The starting design is a nanobody that sits against the strands and adjoining loops of an acyl-CoA thioesterase. All structures and binding effects described here come from prediction, with no laboratory measurement behind them.

Target: MNTFTKNIVVTQNNLDQLNHVNNVQYVQWVQDIAEQHWYKETTEAIRSTYFWVMINHYIEYKKEAKLGETIIVTTYVKETKGVKSTRIVEFSNLEDTLLAKSTTQWCFIDAKSKRPIRIPKDIAQIFS

Starting nanobody: EVQLVESGGGLVQAGGSLRLSCVASGINGPLVYQAWYRQPPGNERDWVATIAFDLTKYADSVKGRFTVSRDNAKNTLYLQMNSLEPEDTATYYCWDRARKIWGQGTLVTVSS

The predicted pose of the binder on its target:
């Protein structure tokens, strides 16, 4: 299972009016880490040929995070099927407590035709 | 085929020290997010310490006495336990959060 992990330190710009990490901020981080994982594992040629469009996003908020806390973000592809991929993103603190969990579905698009295309085996294997 | 194997447990007198090791095998890529847990006899498994990248965090009950570290060249996680107390008696487990894998545990017994 190909996983990608990074850390984030919570800053003032990440907070809502209750001084907890804003729910929308998690959504942005989900987009960011998915893109970073894609870029890390692929060449410019692949990225000019194909791109992903998010179909849906389910996110659960388990525990608040506050200014100065470190969030460890881990992501992996749970399933690849036809033209679609299901990605998990988990946000945890340093006490190994889950803060938020995201499930996204993505559609694989051919850049020339702008239409969904079956995910090639070599692409699917990168993330398995 | 990814496995975590703990070692270094044993019987030690109060005030003593032990160093636990957790060797990871069958992995591809770096070990970045790992933790130690412990399960006292008849109790639930409790978080002890985390190492994530270069960051560490400790449960209040072990702060100042325990140190977690990692040797990436050996794929080995360590827990240095100093000033051991009878309350530290437990089976100690290593945990890889990113891969969701537990080790099988090593028993530490601290006697008076």
């Amino acid at each position: 299972m190909n996983t990608f992990t990074k850390n984030i330190v919570v800053t003032q710009n990440n907070l809502d009016q209750l001084n907890h990490v804003n729910n929308v901020q998690y959504v942005q981080w989900v987009q960011d880490i998915a893109e970073q994982h894609w870029y890390k594992e692929t060449t410019e040629a692949i990225r000019s040929t194909y791109f992903w469009v998010m179909i849906n996003h389910y996110i659960e908020y388990k525990k608040e995070a506050k200014l100065g806390e470190t969030i460890i973000v881990t992501t992996y592809v749970k399933e690849t099927k036809g033209v679609k991929s299901t990605r998990i993103v988990e946000f945890s603190n340093l006490e190994d407590t889950l803060l938020a969990k995201s499930t996204t579905q993505w559609c694989f698009i051919d850049a020339k035709s702008k239409r969904p295309i079956r995910i090639p085996k070599d692409i699917a294997q990168i993330f398995s | 085929e990814v496995q975590l194997v703990e070692s270094g447990g044993g019987l030690v007198q109060a005030g003593g020290s032990l160093r636990l090791s957790c060797v990871a095998s069958g992995i591809n890529g770096p070990l970045v997010y790992q933790a130690w847990y412990r399960q006292p006899p008849g109790n639930e498994r409790d978080w002890v310490a985390t190492i994530a990248f270069d960051l560490t965090k400790y449960a209040d009950s072990v702060k100042g006495r325990f140190t977690v570290s990692r040797d990436n060249a050996k794929n080995t996680l360590y827990l240095q336990m100093n000033s051991l107390e009878p309350e530290d008696t437990a089976t100690y487990y290593c945990w890889d959060r990113a891969r969701k894998i537990w080790g099988q545990g090593t028993l530490v017994t601290v006697s008076s």

Numbering is sequential along each chain, with no antibody scheme applied. The binder's CDR1 meets target T5, I72 and N93, while CDR2 stretches from target T5, K6 and N7 to L94 and E95. CDR3 forms salt bridges with target E90 and D96, and framework residues Y37 and W47 rest on target D96 and E95, respectively. Each trial mutates the best binder so far, called the parent.

## Trial 1: position 53

Q: Does F53→I strengthen predicted binding to the target?

A: No, predicted binding gets much weaker. In CDR2, F53 lies across target T5, K6 and N7, whereas isoleucine only grazes N7. The pose shifts, and binder Y33 loses its hydrogen bond to the target's N93 backbone. Branching close to the backbone may fit this stretch of strand poorly. F53 stays.

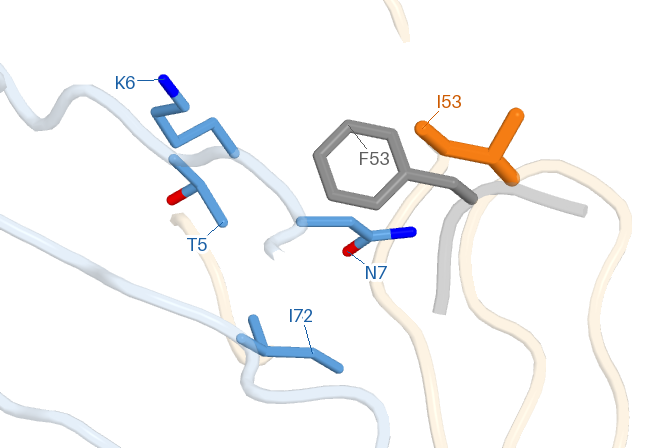
F53→I beside target T5, K6, N7 and I72, with the old side chain gray, the new one orange and target residues blue. Only one of the repeated predictions is pictured each time, with dashes for its possible hydrogen bonds; the text follows the consensus of the predictions, so the two can differ.

## Trial 2: position 97

Q: Does R97→M compromise modelled recognition of the target?

A: Yes, modelled recognition suffers. This CDR3 arginine forms a salt bridge with target D96. Methionine packs against target I72 and D96 but cannot pair with the charge, and binder Y33 rearranges its contacts. The added packing apparently does not repay the lost bridge, so R97 is retained.

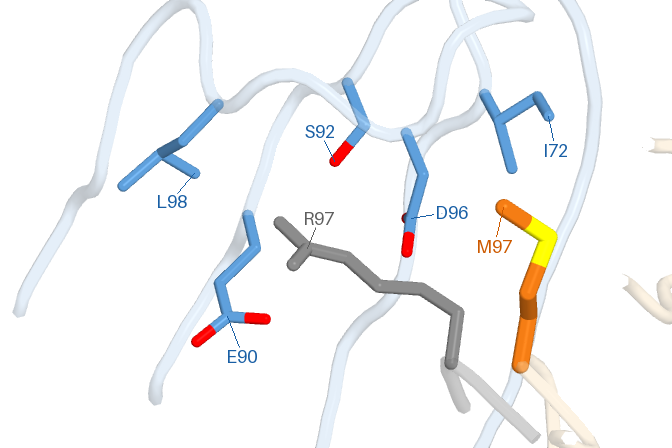
R97→M with target I72, E90, S92, D96 and L98.

## Trial 3: positions 29, 31 and 33

Q: Do G29→V, L31→D and Y33→L together weaken or strengthen the predicted association?

A: They strengthen it in the model, and this variant becomes the parent. Within CDR1, position 29 makes no lasting target contact either way, and D31 newly brushes target T5. L33 gives up tyrosine's hydrogen bond to the target's N93 backbone, keeps I72 and adds packing on D96. Binder R97 gains contact with target S92 and a hydrogen bond to the D96 backbone. The smaller leucine may let it settle, but no single mutation can be credited.

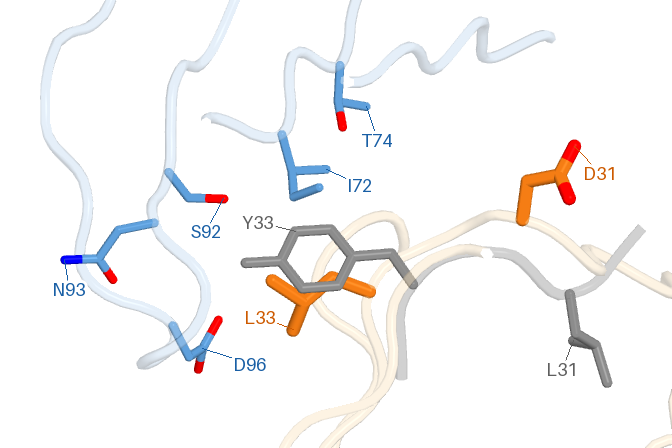
Y33→L and L31→D with target I72, T74, S92, N93 and D96.

## Trial 4: position 100

Q: Is K100→R expected to tighten binding?

A: No, binding is expected to weaken. Lysine and arginine both form a salt bridge from CDR3 to target E90, so the contacts do not explain the loss. The parent keeps its lysine.

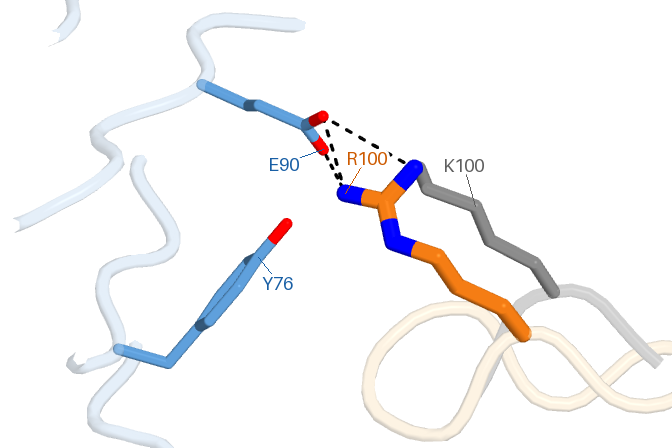
K100→R near target Y76 and E90.

## Trial 5: position 33

Q: Does L33→R compromise predicted recognition?

A: Yes, predicted recognition is severely compromised. Leucine nestles against target I72 and D96. Arginine keeps I72 and hydrogen-bonds to target S92, but loses the D96 contact and forms no salt bridge. A long, charged side chain is probably hard to accommodate where a compact, nonpolar one fits. L33 remains.

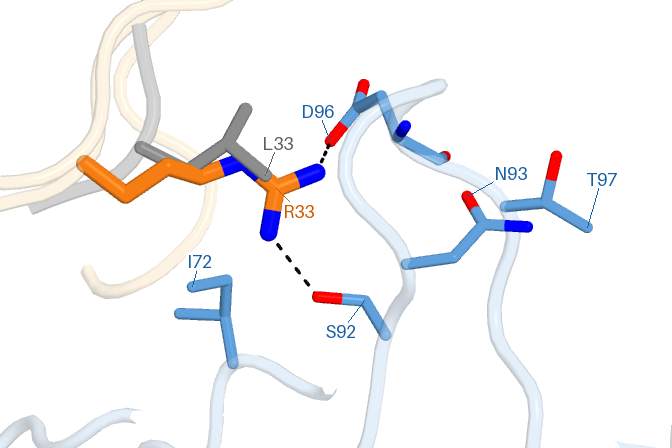
L33→R among target I72, S92, N93, D96 and T97.

## Trial 6: position 57

Q: Does the K57→R variant weaken or strengthen the computed association?

A: Neither, as the computed association is about the same. Both CDR2 side chains lie against target L94 and form a salt bridge with E95, although arginine loses lysine's packing on E95. Either positive residue seems to serve, and the parent is unchanged.

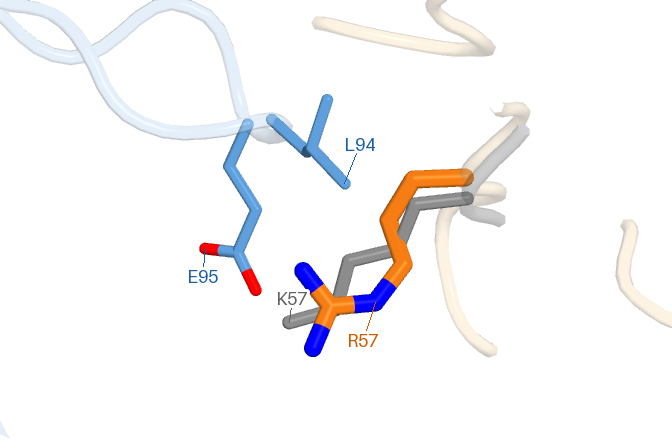
K57→R beside target L94 and E95.

## Trial 7: position 33

Q: Does L33→G strengthen modelled binding?

A: No, modelled binding gets weaker. Glycine has no side chain to replace leucine's packing on target I72 and D96. The penalty is smaller than with arginine, suggesting that a gap here costs less than an ill-suited occupant. Leucine is kept.

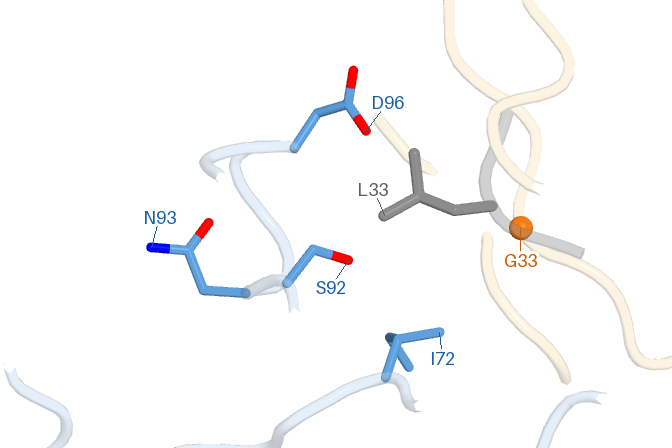
L33→G with target I72, S92, N93 and D96.

## Trial 8: position 32

Q: Is V32→N predicted to compromise recognition of the target?

A: No, predicted recognition improves, and N32 is carried forward. Valine and asparagine each make only glancing contact with target T5, leaving the gain unexplained by contacts. A polar side chain may better suit this edge of the interface or the shape of CDR1.

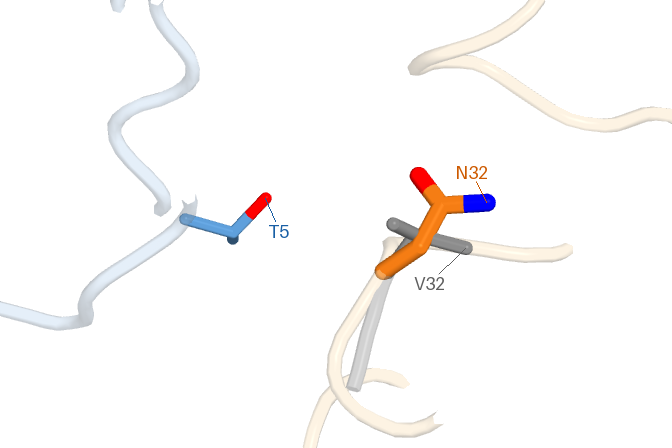
V32→N next to target T5.

## Trial 9: position 55

Q: Does the L55→G variant weaken or strengthen the predicted association?

A: It greatly weakens the predicted association. In the parent, this CDR2 leucine spans target T70 and L94. With glycine, the model cannot place the binder reliably, so no new contacts can be described. Lost hydrophobic packing and a floppier loop are both plausible causes. L55 stays.

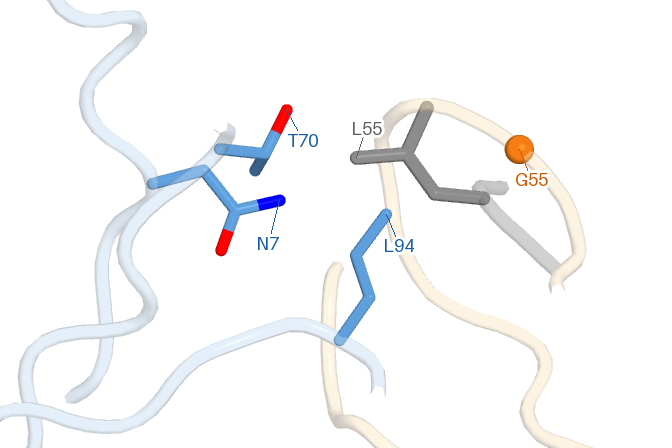
L55→G with target N7, T70 and L94.

## Trial 10: position 53

Q: Does F53→L strengthen computed binding?

A: Yes, computed binding is stronger, making this the new parent. Leucine still covers target T5, K6 and N7, though it drops the contact phenylalanine has by now made with I72. Binder L55 trades target T70 for N7, R97 replaces packing on target S92 with a hydrogen bond, and A98 leaves target T3.

An aromatic ring is evidently optional. Leucine, like phenylalanine, branches farther from the backbone than isoleucine, which may explain the contrast with trial 1, although the parents differ.

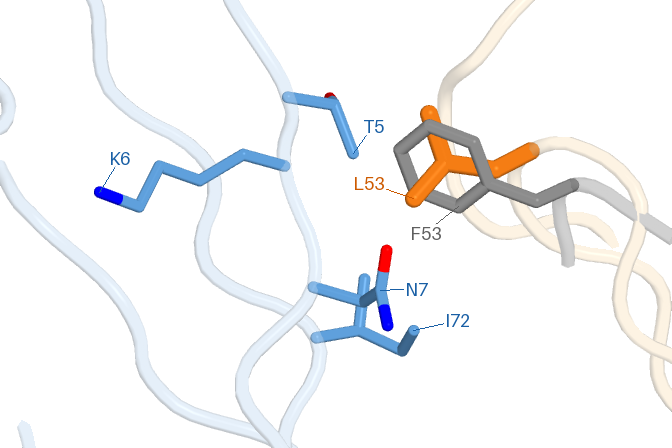
F53→L against target T5, K6, N7 and I72.

## Trial 11: positions 31, 52 and 53

Q: Do D31→R, A52→N and L53→F together compromise modelled recognition?

A: Yes, modelled recognition falls sharply, and no dependable pose emerges. In the parent, D31 skims target T5, A52 rests on I72, and L53 covers T5, K6 and N7. Phenylalanine was compatible with a pose earlier, so the charge reversal at 31 or a larger, polar residue against I72 may contribute. The effects cannot be separated, and none of these mutations is kept.

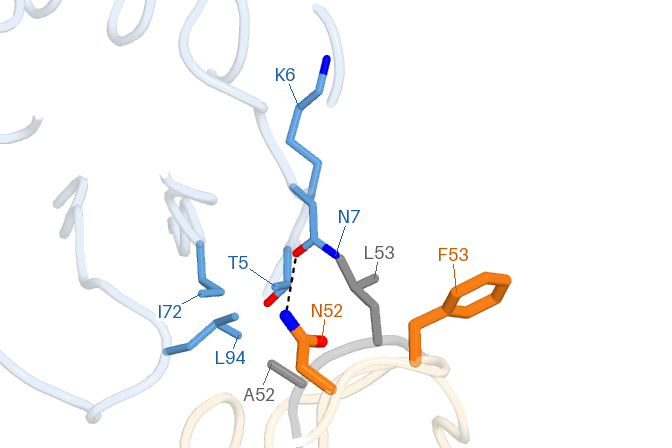
L53→F and A52→N with target T5, K6, N7, I72 and L94.

## Trial 12: positions 29, 33 and 57

Q: Does the variant with V29→L, L33→I and K57→L weaken or strengthen the expected association?

A: The expected association is far weaker, and the binder's placement is uncertain. The parent's V29 has no stable target contact, L33 lies on target I72 and D96, and K57 pairs with target E95. Leucine at 57 cannot make that salt bridge, and isoleucine reshapes position 33, but the blame cannot be assigned. The parent stands.

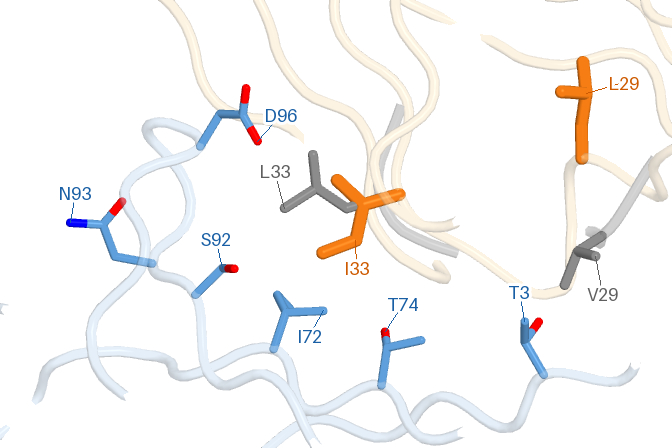
L33→I and V29→L, overlaid on the parent's pose, with target T3, I72, T74, S92, N93 and D96.

## Trial 13: position 100

Q: Does K100→N strengthen predicted binding?

A: No, predicted binding drops steeply, with no trustworthy pose. Asparagine is short and neutral, so it cannot reproduce lysine's salt bridge to target E90. Together with the milder loss for arginine, this suggests that charge matters most and lysine's shape also helps. K100 is retained.

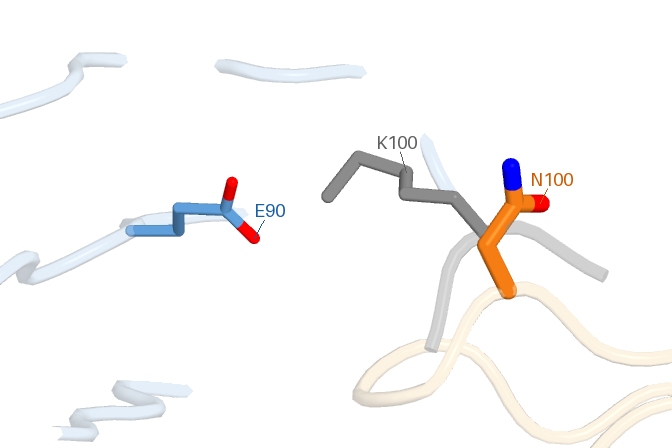
K100→N near target E90.

## Trial 14: position 50

Q: Does T50→Y compromise computed recognition?

A: Yes, computed recognition is heavily compromised, and the model finds no convincing arrangement. In CDR2, T50 both packs against target L94 and hydrogen-bonds to its backbone. Tyrosine also has a hydroxyl, but holds it much farther out on a ring that probably crowds the target's loop. Threonine stays.

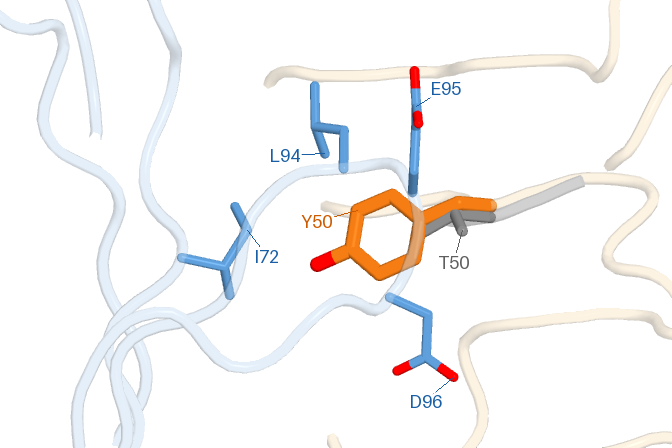
T50→Y, superimposed on the parent's pose, with target I72, L94, E95 and D96.

## Trial 15: position 32

Q: Does the N32→I variant weaken or strengthen the modelled association?

A: It weakens the modelled association by a wide margin. Asparagine grazes target T5, and isoleucine adds only a faint touch on T3. Binder K100 also comes close to the like-charged target K101. These changes hardly explain so large a loss, but both valine and isoleucine trail asparagine, hinting that branched, nonpolar residues are unsuitable here. N32 remains.

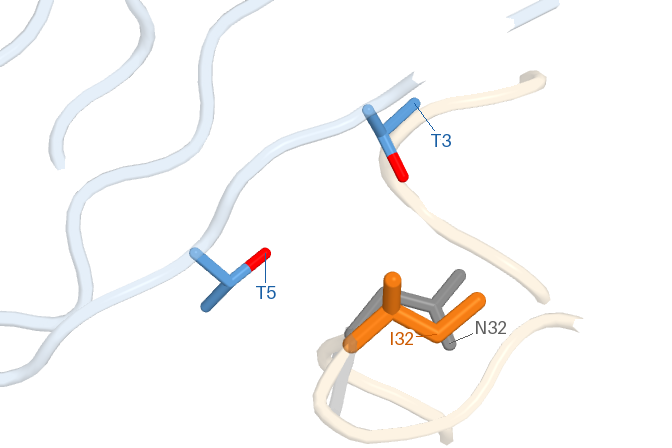
N32→I beside target T3 and T5.

## Trial 16: position 50

Q: Is T50→H expected to strengthen binding?

A: No, expected binding is much weaker, and the pose is unresolved. Histidine can form hydrogen bonds, yet its ring seems unable to stand in for threonine's close fit to target L94 and its backbone. As with tyrosine, bulk is the likely problem. T50 is kept.

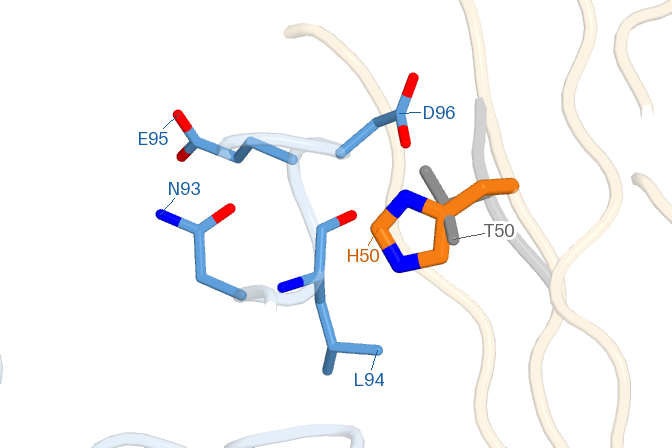
T50→H, laid onto the parent's pose, with target N93, L94, E95 and D96.

## Trial 17: positions 31, 57 and 100

Q: Do D31→Q, K57→M and K100→R together compromise predicted recognition?

A: Yes, predicted recognition deteriorates greatly, leaving no credible pose. Glutamine removes the negative charge beside target T5, methionine cannot form lysine's salt bridge to target E95, and arginine facing target E90 was already unfavorable alone. The losses may add up, though their shares are unknown. The parent is unchanged.

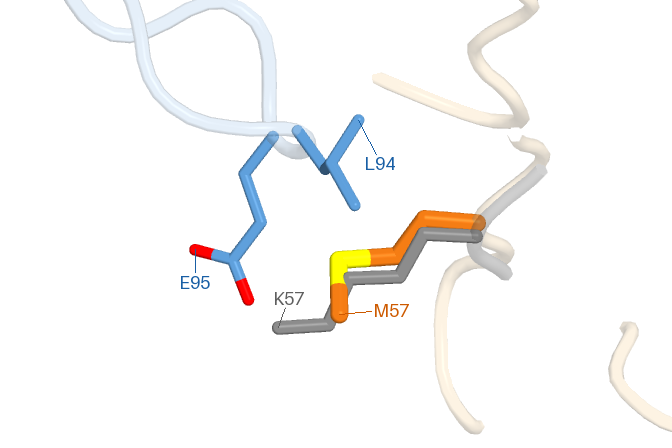
K57→M beside target L94 and E95.

## What this target wants

The best design is the parent established in trial 10, carrying G29→V, L31→D, V32→N, Y33→L and F53→L. It is predicted to bind far better than the start, with a confidently modelled interface.

Final nanobody: EVQLVESGGGLVQAGGSLRLSCVASGINVPDNLQAWYRQPPGNERDWVATIALDLTKYADSVKGRFTVSRDNAKNTLYLQMNSLEPEDTATYYCWDRARKIWGQGTLVTVSS

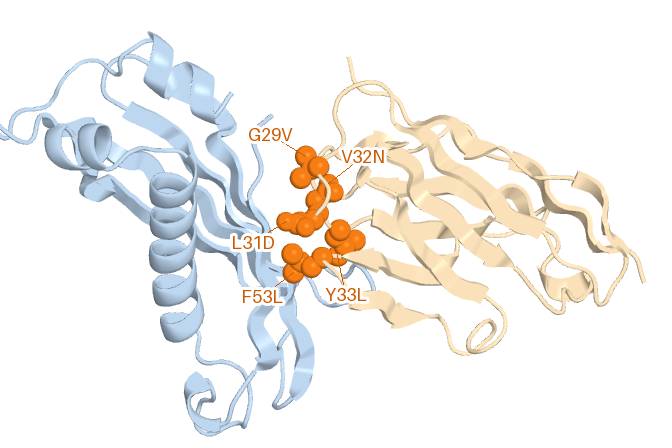
The final complex, with the target pale blue, the binder pale orange and side chains that differ from the start as orange spheres.

The predictions favor positive side chains facing the target's acidic residues. Binder K57 pairs with target E95, and arginine does about as well there. Binder R97 ends up bridging target E90 and D96, while position 100 reaches E90 best with lysine. Binder Y37 and W95 also hydrogen-bond to target D96, though neither was varied.

For packing, the predictions favor leucine at binder position 33 against target I72 and D96, at 53 along T5, K6 and N7, and at 55 against N7 and L94. They also favor small, polar threonine at 50 beside the target's L94 backbone, and asparagine at 32 on the rim.

They disfavor bulky rings at binder position 50, isoleucine at 32 or 53, arginine at 33, glycine at 33 or 55, and loss of the positive charge at 97 or 100. Neutral residues at 57 also fare poorly, but were tried only alongside other mutations.